The target was a ThiS family protein from Acidilobus, or possibly one domain of it. Its site comprised a face of beta strands, the neighbouring loops and the C-terminal tail. The binder was a nanobody (VHH), numbered sequentially along its chain rather than by an antibody scheme. All structures were computed models of the complex, and all binding outcomes were predictions rather than measurements.

Target sequence: MGKVKVKFLGYIADLAGASEAEVDVEGEARVEDIAPVIRKLRRSDYVLLVDGKGAEPNTPVRPGSVVVILPETGGG

Starting nanobody, the first working design: QVQLQESGGGLVQAGGSLRLSCKASGITVSTYLMTWYRQAPGKERELVALITRRGYADTVDSVKGRFTISRDNVQNTVYLEMNNLKPEDTAVYYCNALNVRTGVNYWGQGTQVTVSS

Backbone model:
Amino acid sequence: MGKVKVKFLGYIADLAGASEAEVDVEGEARVEDIAPVIRKLRRSDYVLLVDGKGAEPNTPVRPGSVVVILPETGGG
Amino acid sequence: QVQLQESGGGLVQAGGSLRLSCKASGITVSTYLMTWYRQAPGKERELVALITRRGYADTVDSVKGRFTISRDNVQNTVYLEMNNLKPEDTAVYYCNALNVRTGVNYWGQGTQVTVSS
């Protein structure tokens, strides 16, 4: 078991209720499970990064990873 | 071939300003997620600022209000304007271009920023 750090930028931080979160993960998890706020968004409206690499909602993440979620366009 | 060339680093007193440039060739910066990272000695590389394809620009909290990222599509260049610099900002600054659809990254070689008190 370990932790995944999630950073929420722009208006997504408001939707998530925080600019950062740490999530306990046993083994492996999907981005969308760690950061369920993205289920409220259209895929075209945000960008996902895992450790600086582009990612998808179903991308597996492991303890020690950093997930960044940011708007594709300015707030609206 | 793709190249990212950082420039504009140097030695500056605390409270000073620098503007970093990342000039790209082989790609068009407006079609990539463009990011600045930095790495201080003995520390992991960390996100500083980014600008998306559609123009969303932001910075991490530790530099918010002091750093600004911008993009010049004519010059095919991304800038990081750094104001009110602090010794804690001392690091090698790296430009990164990410194709968000393919996951392919390109990195520059970095430019040193040193802030003395």
């Amino acid at each position: 078991m370990g932790k995944v750090k999630v950073k929420f930028l722009g208006y997504i931080a408001d939707l998530a209720g925080a600019s950062e979160a740490e999530v306990d993960v046993e083994g492996e998890a999907r981005v969308e499970d760690i950061a369920p706020v993205i289920r409220k968004l259209r895929r075209s409206d945000y960008v996902l990064l895992v450790d600086g690499k582009g990612a998808e909602p179903n991308t597996p993440v492991r303890p020690g990873s950093v997930v960044v979620i940011l708007p594709e366009t300015g707030g609206g | 071939q793709v190249q990212l060339q950082e420039s504009g680093g140097g030695l500056v007193q605390a409270g000073g300003s620098l503007r970093l440039s990342c000039k790209a060739s082989g790609i068009t910066v407006s079609t990539y997620l463009m990011t600045w990272y930095r790495q201080a000695p003995g520390k992991e590389r960390e996100l500083v600022a980014l600008i998306t394809r559609r123009g969303y620009a932001d910075t991490v909290d530790s530099v918010k209000g002091r750093f600004t990222i911008s993009r010049d599509n004519v010059q095919n260049t991304v800038y990081l304007e750094m104001n009110n610099l602090k010794p804690e900002d001392t690091a090698v600054y790296y430009c990164n271009a990410l194709n968000v659809r393919t996951g392919v990254n390109y990195w520059g070689q970095g430019t040193q920023v040193t802030v003395s008190s």

## Variant 1: positions 33 and 98

The edits were L to I at position 33 in CDR1 and L to Y at position 98 in CDR3. L33 had rested against target L49, while L98 had grazed target L49 and G52 to G54. The pair was predicted to be harmful. No reliable binding pose emerged, and neither edit could be blamed individually.

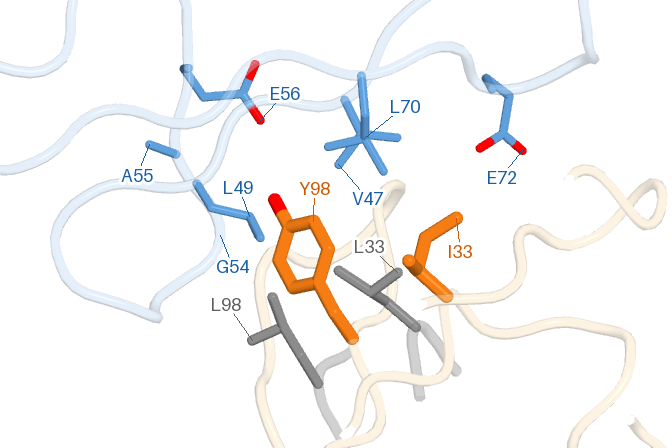
Binder L to I at 33 and L to Y at 98 near target V47, L49 and G54, with old side chains gray, new ones orange and target residues blue. The close-ups each come from a single predicted structure, whose polar contacts are dashed; only those that persist from model to model count as bonds in the text.

## Variant 2: position 56

Y to S at position 56 in CDR2 replaced a residue that had lain against target G10, L70, P71 and T73 and hydrogen-bonded to the G10 backbone. A weaker binder was expected. The pose became uncertain, perhaps because serine lost the ring's contacts without offering anything in exchange.

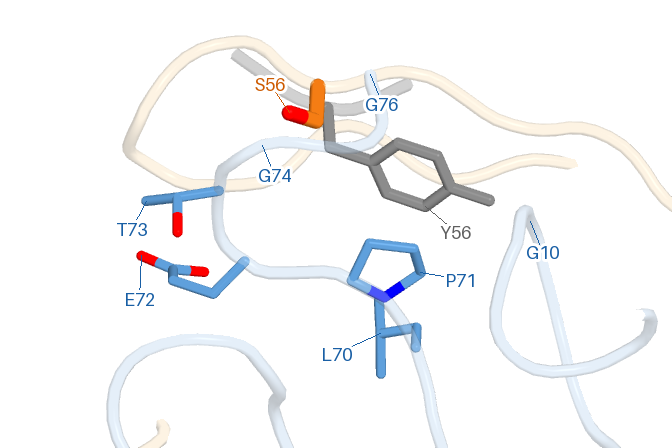
Binder Y to S at 56 near target G10, L70, P71 and T73.

## Variant 3: position 53

R to Q at position 53 in CDR2 neutralized a side chain that had formed a salt bridge with target E72. The modelled interface deteriorated. No dependable pose remained, suggesting that the charge pair had helped locate the starting binder.

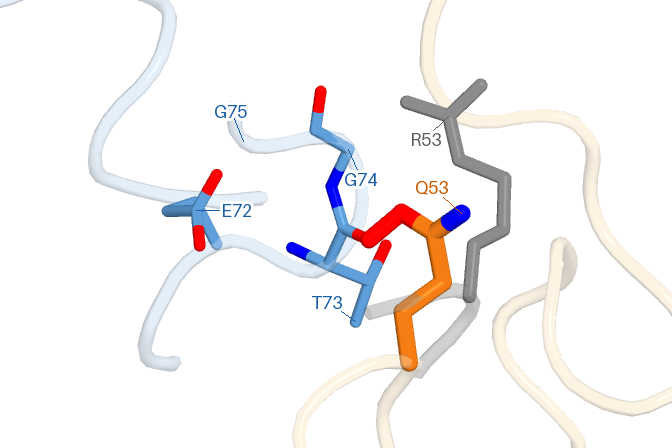
Binder R to Q at 53 near target E72 and T73.

## Variant 4: positions 54 and 105

This variant combined R to Y at position 54 in CDR2 with N to Q at position 105 in CDR3. R54 had touched target E72 and T73, and N105 had hydrogen-bonded to the target G52 backbone. The pair was predicted to be harmless but was not retained.

In a shifted pose, Y54 lay along target P71 to G74 and bonded to the P71 backbone. Binder Y37 bonded to the target G52 backbone in place of position 105, while binder D58 lost its bond to target G10. Gains and losses apparently cancelled.

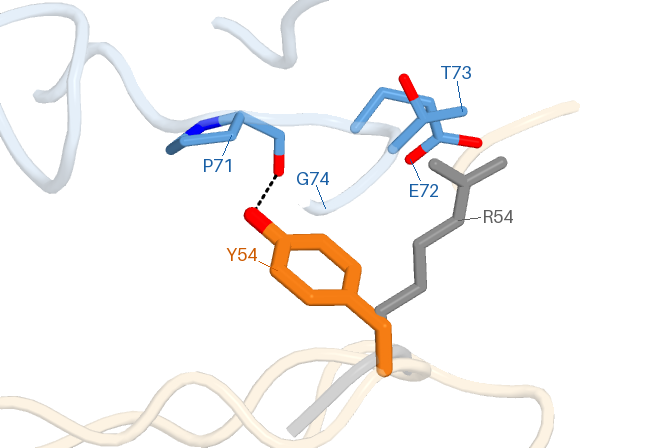
Binder R to Y at 54 near target P71 to G74, with the old binder overlaid on the new pose.

## Variant 5: position 103

G to N at position 103 in CDR3 added a side chain where there had been no stable target contact. The modelled interface improved greatly, and this became the working design. N103 settled against target K53 and G54 and hydrogen-bonded to the G54 backbone. Its short amide probably suited the exposed backbone of this loop.

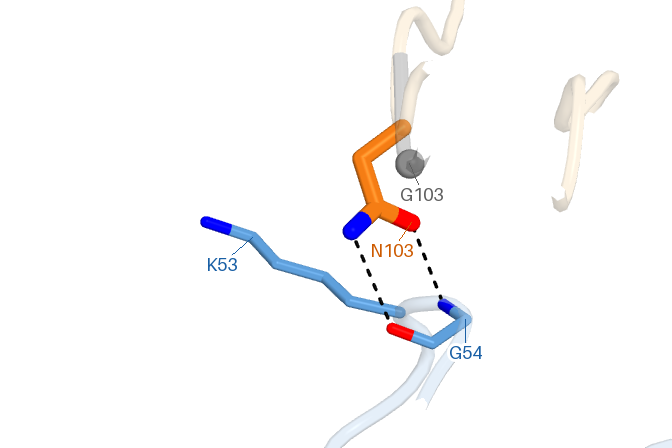
Binder G to N at 103 near target K53 and G54.

## Variant 6: position 54

R to L at position 54 replaced an arginine that now touched target T73. The modelled interface was essentially unchanged, and the working design kept arginine. L54 contacted target E72 and T73, suggesting that a sizeable side chain could serve here without a positive charge.

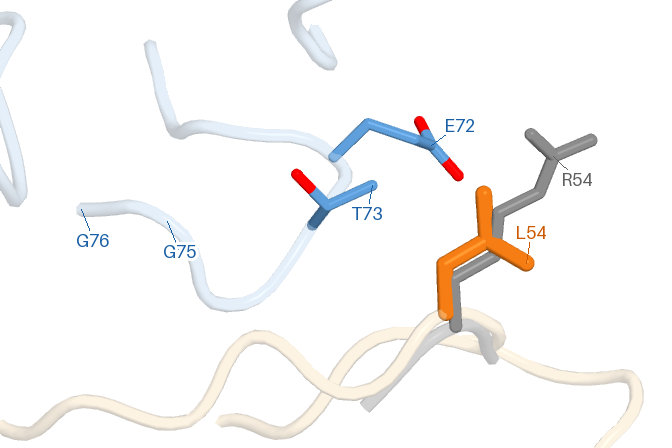
Binder R to L at 54 near target E72 and T73.

## Variant 7: positions 100 and 103

Two CDR3 edits were combined, V to S at position 100 and N to P at position 103. V100 had brushed target V47, L49 and G54, while N103 had engaged target K53 and G54. A much weaker binder was expected.

S100 made no lasting contact, P103 only skimmed the loop, and binder R101 approached the like-charged target R43. Proline cannot donate a hydrogen bond, a plausible cause of the decline, although the edits were not separated.

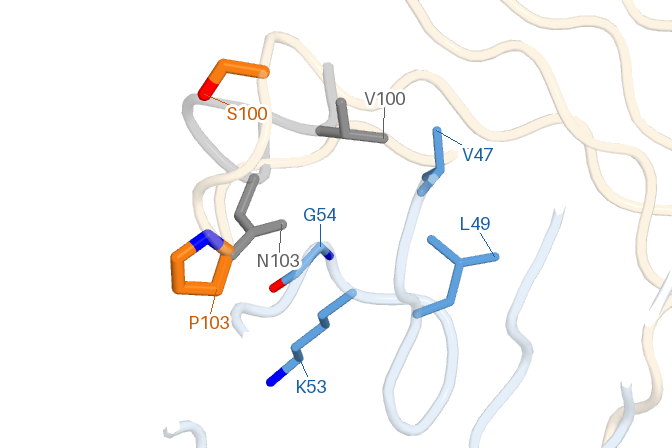
Binder V to S at 100 and N to P at 103 near target V47, L49, K53 and G54.

## Variant 8: positions 54 and 98

R to H at position 54 accompanied L to A at position 98. R54 had contacted target T73, and L98 had leaned on target K53. Together they were predicted to be very harmful. H54 hydrogen-bonded to target E72, but A98 no longer reached K53. Since position 54 had tolerated other residues, shortening L98 was the likelier, though unproven, cause.

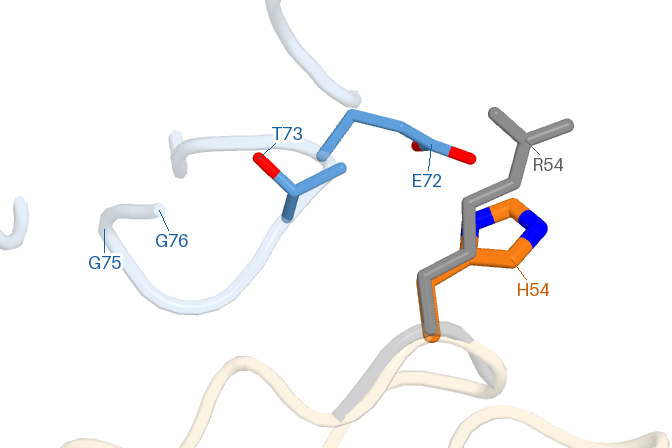
Binder R to H at 54 near target E72 and T73.

## Variant 9: positions 33 and 98

L to A at position 33 and L to I at position 98 altered the leucines touching target L49 and K53, respectively. The modelled interface deteriorated sharply. The binder could not be placed reliably, as in variant 1, suggesting that at least one of these positions depended on leucine's shape.

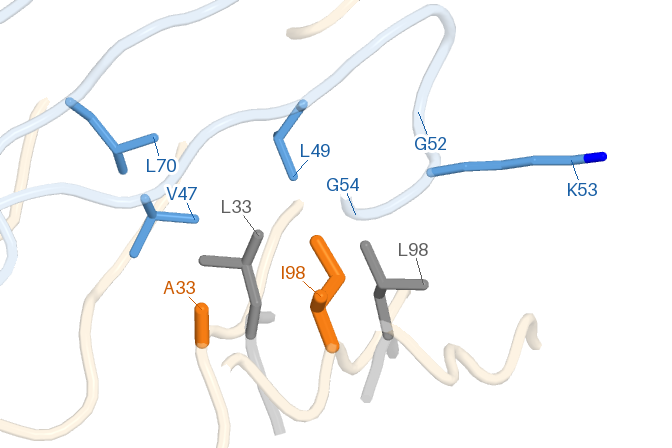
Binder L to A at 33 and L to I at 98 near target V47, L49 and K53.

## Variant 10: position 56

Y to G at position 56 removed the side chain that had spanned target G10, L70, P71 and T73. The variant was expected to be a much stronger binder and became the working design.

G56 formed a backbone-to-backbone hydrogen bond with target E72, and binder T52 gained contacts with target V47, L70 and E72. Binder L50 lost contact with target L9. Glycine probably let CDR2 approach the tail through a close fit or backbone conformation unavailable even to serine.

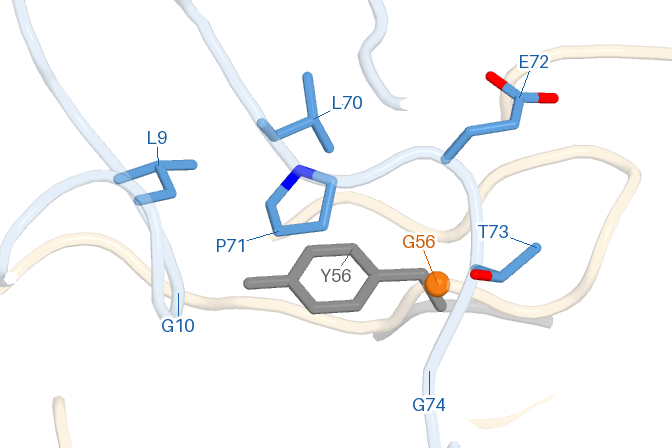
Binder Y to G at 56 near target G10 and L70 to G74.

## Variant 11: positions 54 and 57

The edits were R to S at position 54 and A to S at position 57, both in CDR2. R54 had lain against target E72 and T73, whereas A57 had no persistent contact. The combination was predicted to be harmful.

S54 and binder T52 gained hydrogen bonds to target E72, and S57 stayed unengaged. Contacts with target T73 and V47 were lost and may have outweighed the new bonds.

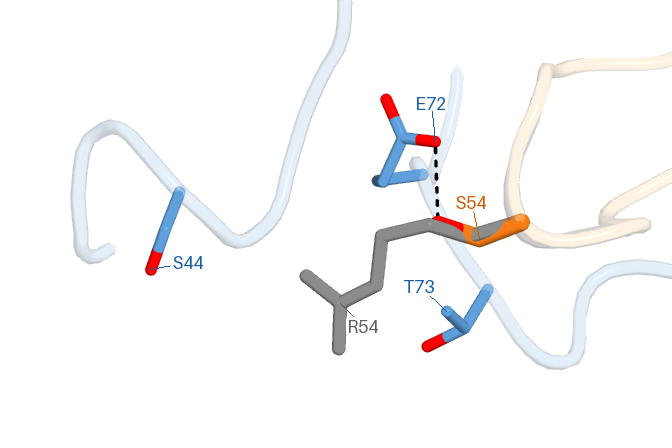
Binder R to S at 54 near target S44, E72 and T73.

## Variant 12: position 33

L to D at position 33 introduced a charge where leucine had met target L49. The modelled interface deteriorated severely. D33 only grazed target V47, and binder R54 lost contact with target T73. A carboxylate was probably costly to desolvate against this hydrophobic patch.

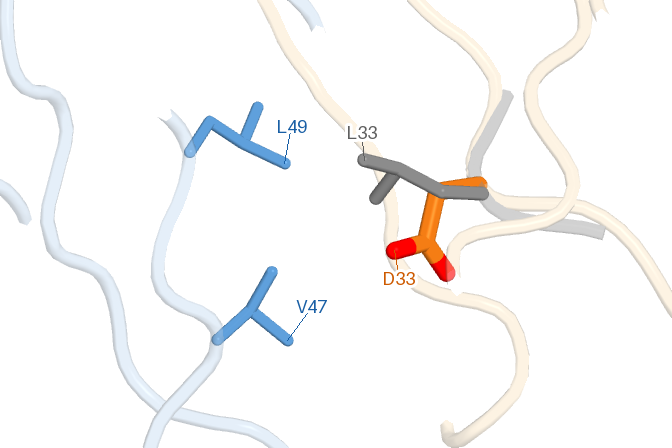
Binder L to D at 33 near target V47 and L49.

## Variant 13: positions 52 and 55

T to S at position 52 was paired with G to N at position 55 in CDR2. T52 had touched target V47, L70 and E72 and bonded to the E72 backbone, while G55 had skimmed target E72 and G74. The pair was predicted to be helpful and entered the working design.

S52 kept the E72 bond, and binder R54 and N55 both formed backbone-to-backbone hydrogen bonds with target G74. R54 also bonded to the target S44 backbone, and binder L33 reached target V47. The loop apparently fitted the tail better, though neither edit could be credited alone.

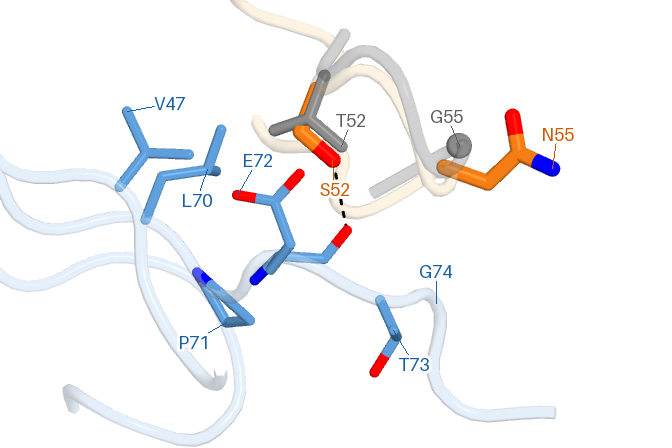
Binder T to S at 52 and G to N at 55 near target V47 and L70 to G74.

## Variant 14: position 33

L to I at position 33, now on its own, replaced a leucine bridging target V47 and L49. A weaker binder was expected. I33 kept V47 but lost L49, and binder R54 lost its bond to target S44. Branching closer to the backbone probably fitted this patch less well.

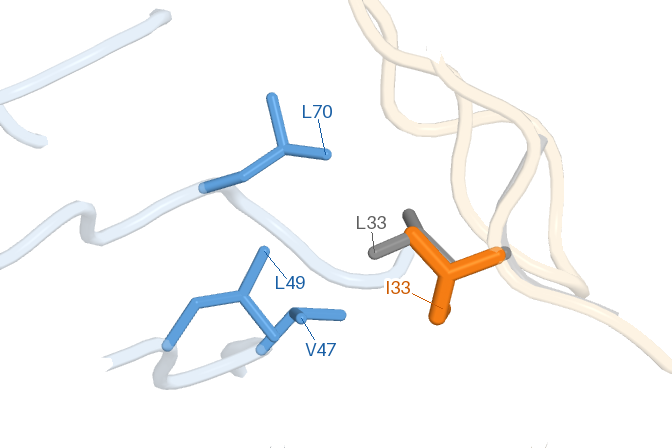
Binder L to I at 33 near target V47, L49 and L70.

## Variant 15: positions 52 and 56

S to N at position 52 and G to N at position 56 enlarged two residues that had hydrogen-bonded to the target E72 backbone. The modelled interface deteriorated markedly. Both bonds disappeared, with N52 bonding to the target P71 backbone instead and N56 just reaching target T73. Added bulk at either position may have displaced the loop.

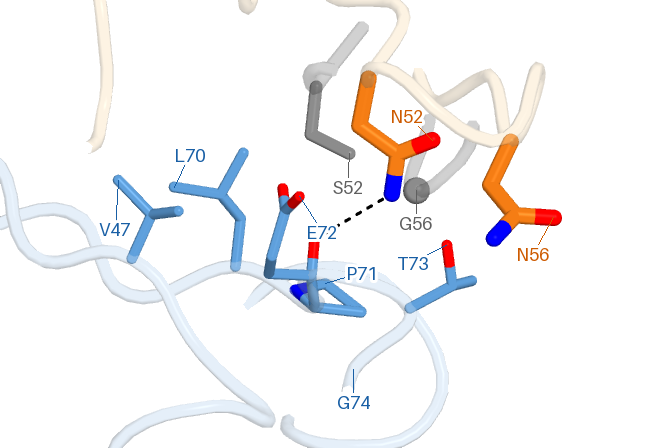
Binder S to N at 52 and G to N at 56 near target P71, E72 and T73.

## Variant 16: position 56

G to R at position 56 put a long, charged side chain on the residue bonded to target E72. The edit was predicted to be very harmful. R56 bonded to the target G74 backbone, but the E72 bond vanished, as did those from binder R54 to target S44 and G74. The loop probably moved to make room.

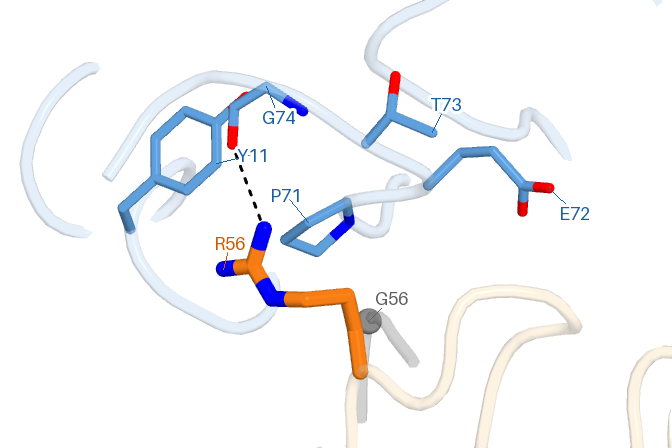
Binder G to R at 56 near target P71 to G74.

## Variant 17: position 56

G to T at position 56 gave the same E72-bonded residue a small, branched side chain. This variant was expected to be a far weaker binder. T56 touched target P71 but lost the E72 bond, and binder L33 left target V47. Even modest bulk seemed to prevent the close approach.

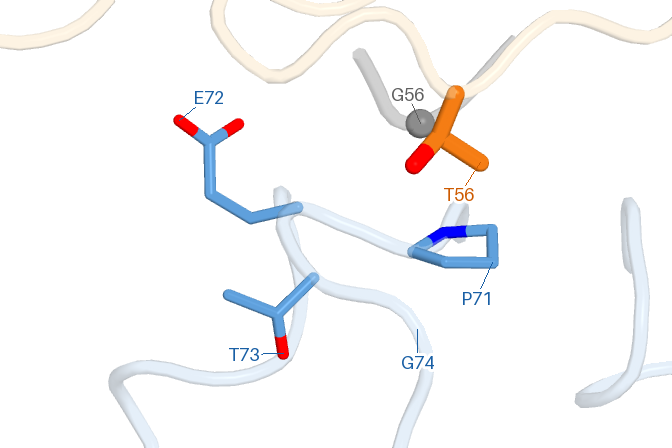
Binder G to T at 56 near target P71 to G74.

## Variant 18: position 56

G to Y at position 56 restored the starting residue in place of the glycine paired with target E72. The modelled interface deteriorated greatly. Y56 covered target L9, G10, L70, P71, T73 and G74 and bonded to the G10 backbone, but the E72 bond was lost. Broad ring contact apparently could not replace backbone pairing.

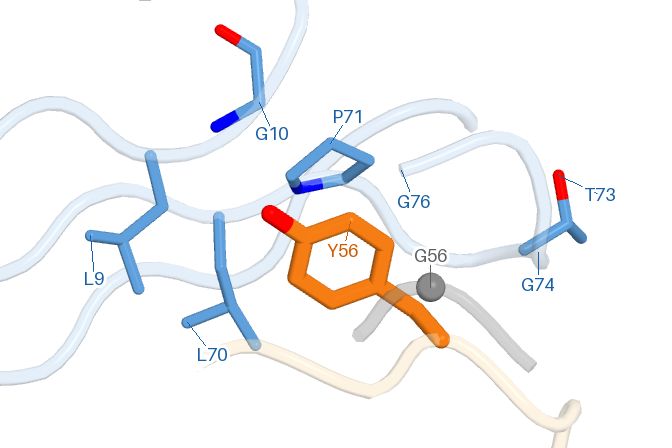
Binder G to Y at 56 near target L9, G10, L70, P71 and T73.

## The final design and the target's preferences

Variant 13 was the best overall, with a confidently modelled interface and much stronger predicted binding than the start. It carried T to S at position 52, G to N at 55, Y to G at 56 and G to N at 103.

Final sequence: QVQLQESGGGLVQAGGSLRLSCKASGITVSTYLMTWYRQAPGKERELVALISRRNGADTVDSVKGRFTISRDNVQNTVYLEMNNLKPEDTAVYYCNALNVRTNVNYWGQGTQVTVSS

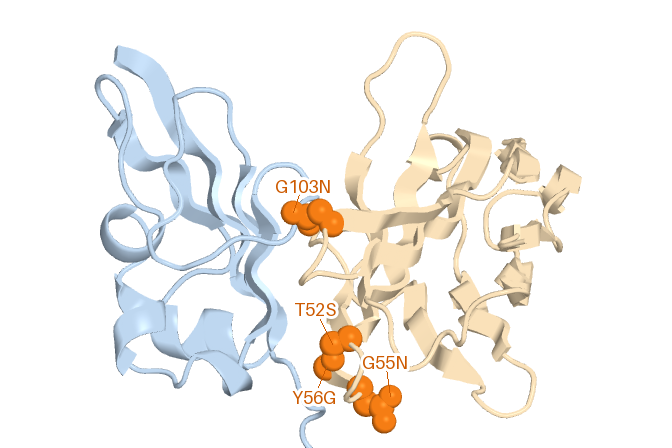
The final complex, with the target pale blue, the binder pale orange and side chains differing from the start shown as orange spheres.

The predictions favored a CDR2 that paired closely with the target backbone at E72 and G74. That meant glycine at binder position 56, supported by S52 and N55, which were adopted together. Position 54 appeared to suit a sizeable side chain, and R53 mattered in the starting design.

Elsewhere, the models favored leucine at binder position 33 against target V47 and L49, and asparagine at 103 to bond with the target G54 backbone. Binder L98 against target K53 seemed worth keeping, although it was never edited alone. Binder L47 and L50 against target V68, and binder D58 beside target L9 and G10, also contributed contacts but were not varied.

The clearest things to avoid were any side chain at position 56 and a charged or beta-branched residue at 33. New contacts did not improve predicted binding when they came at the cost of backbone pairing with the target's tail.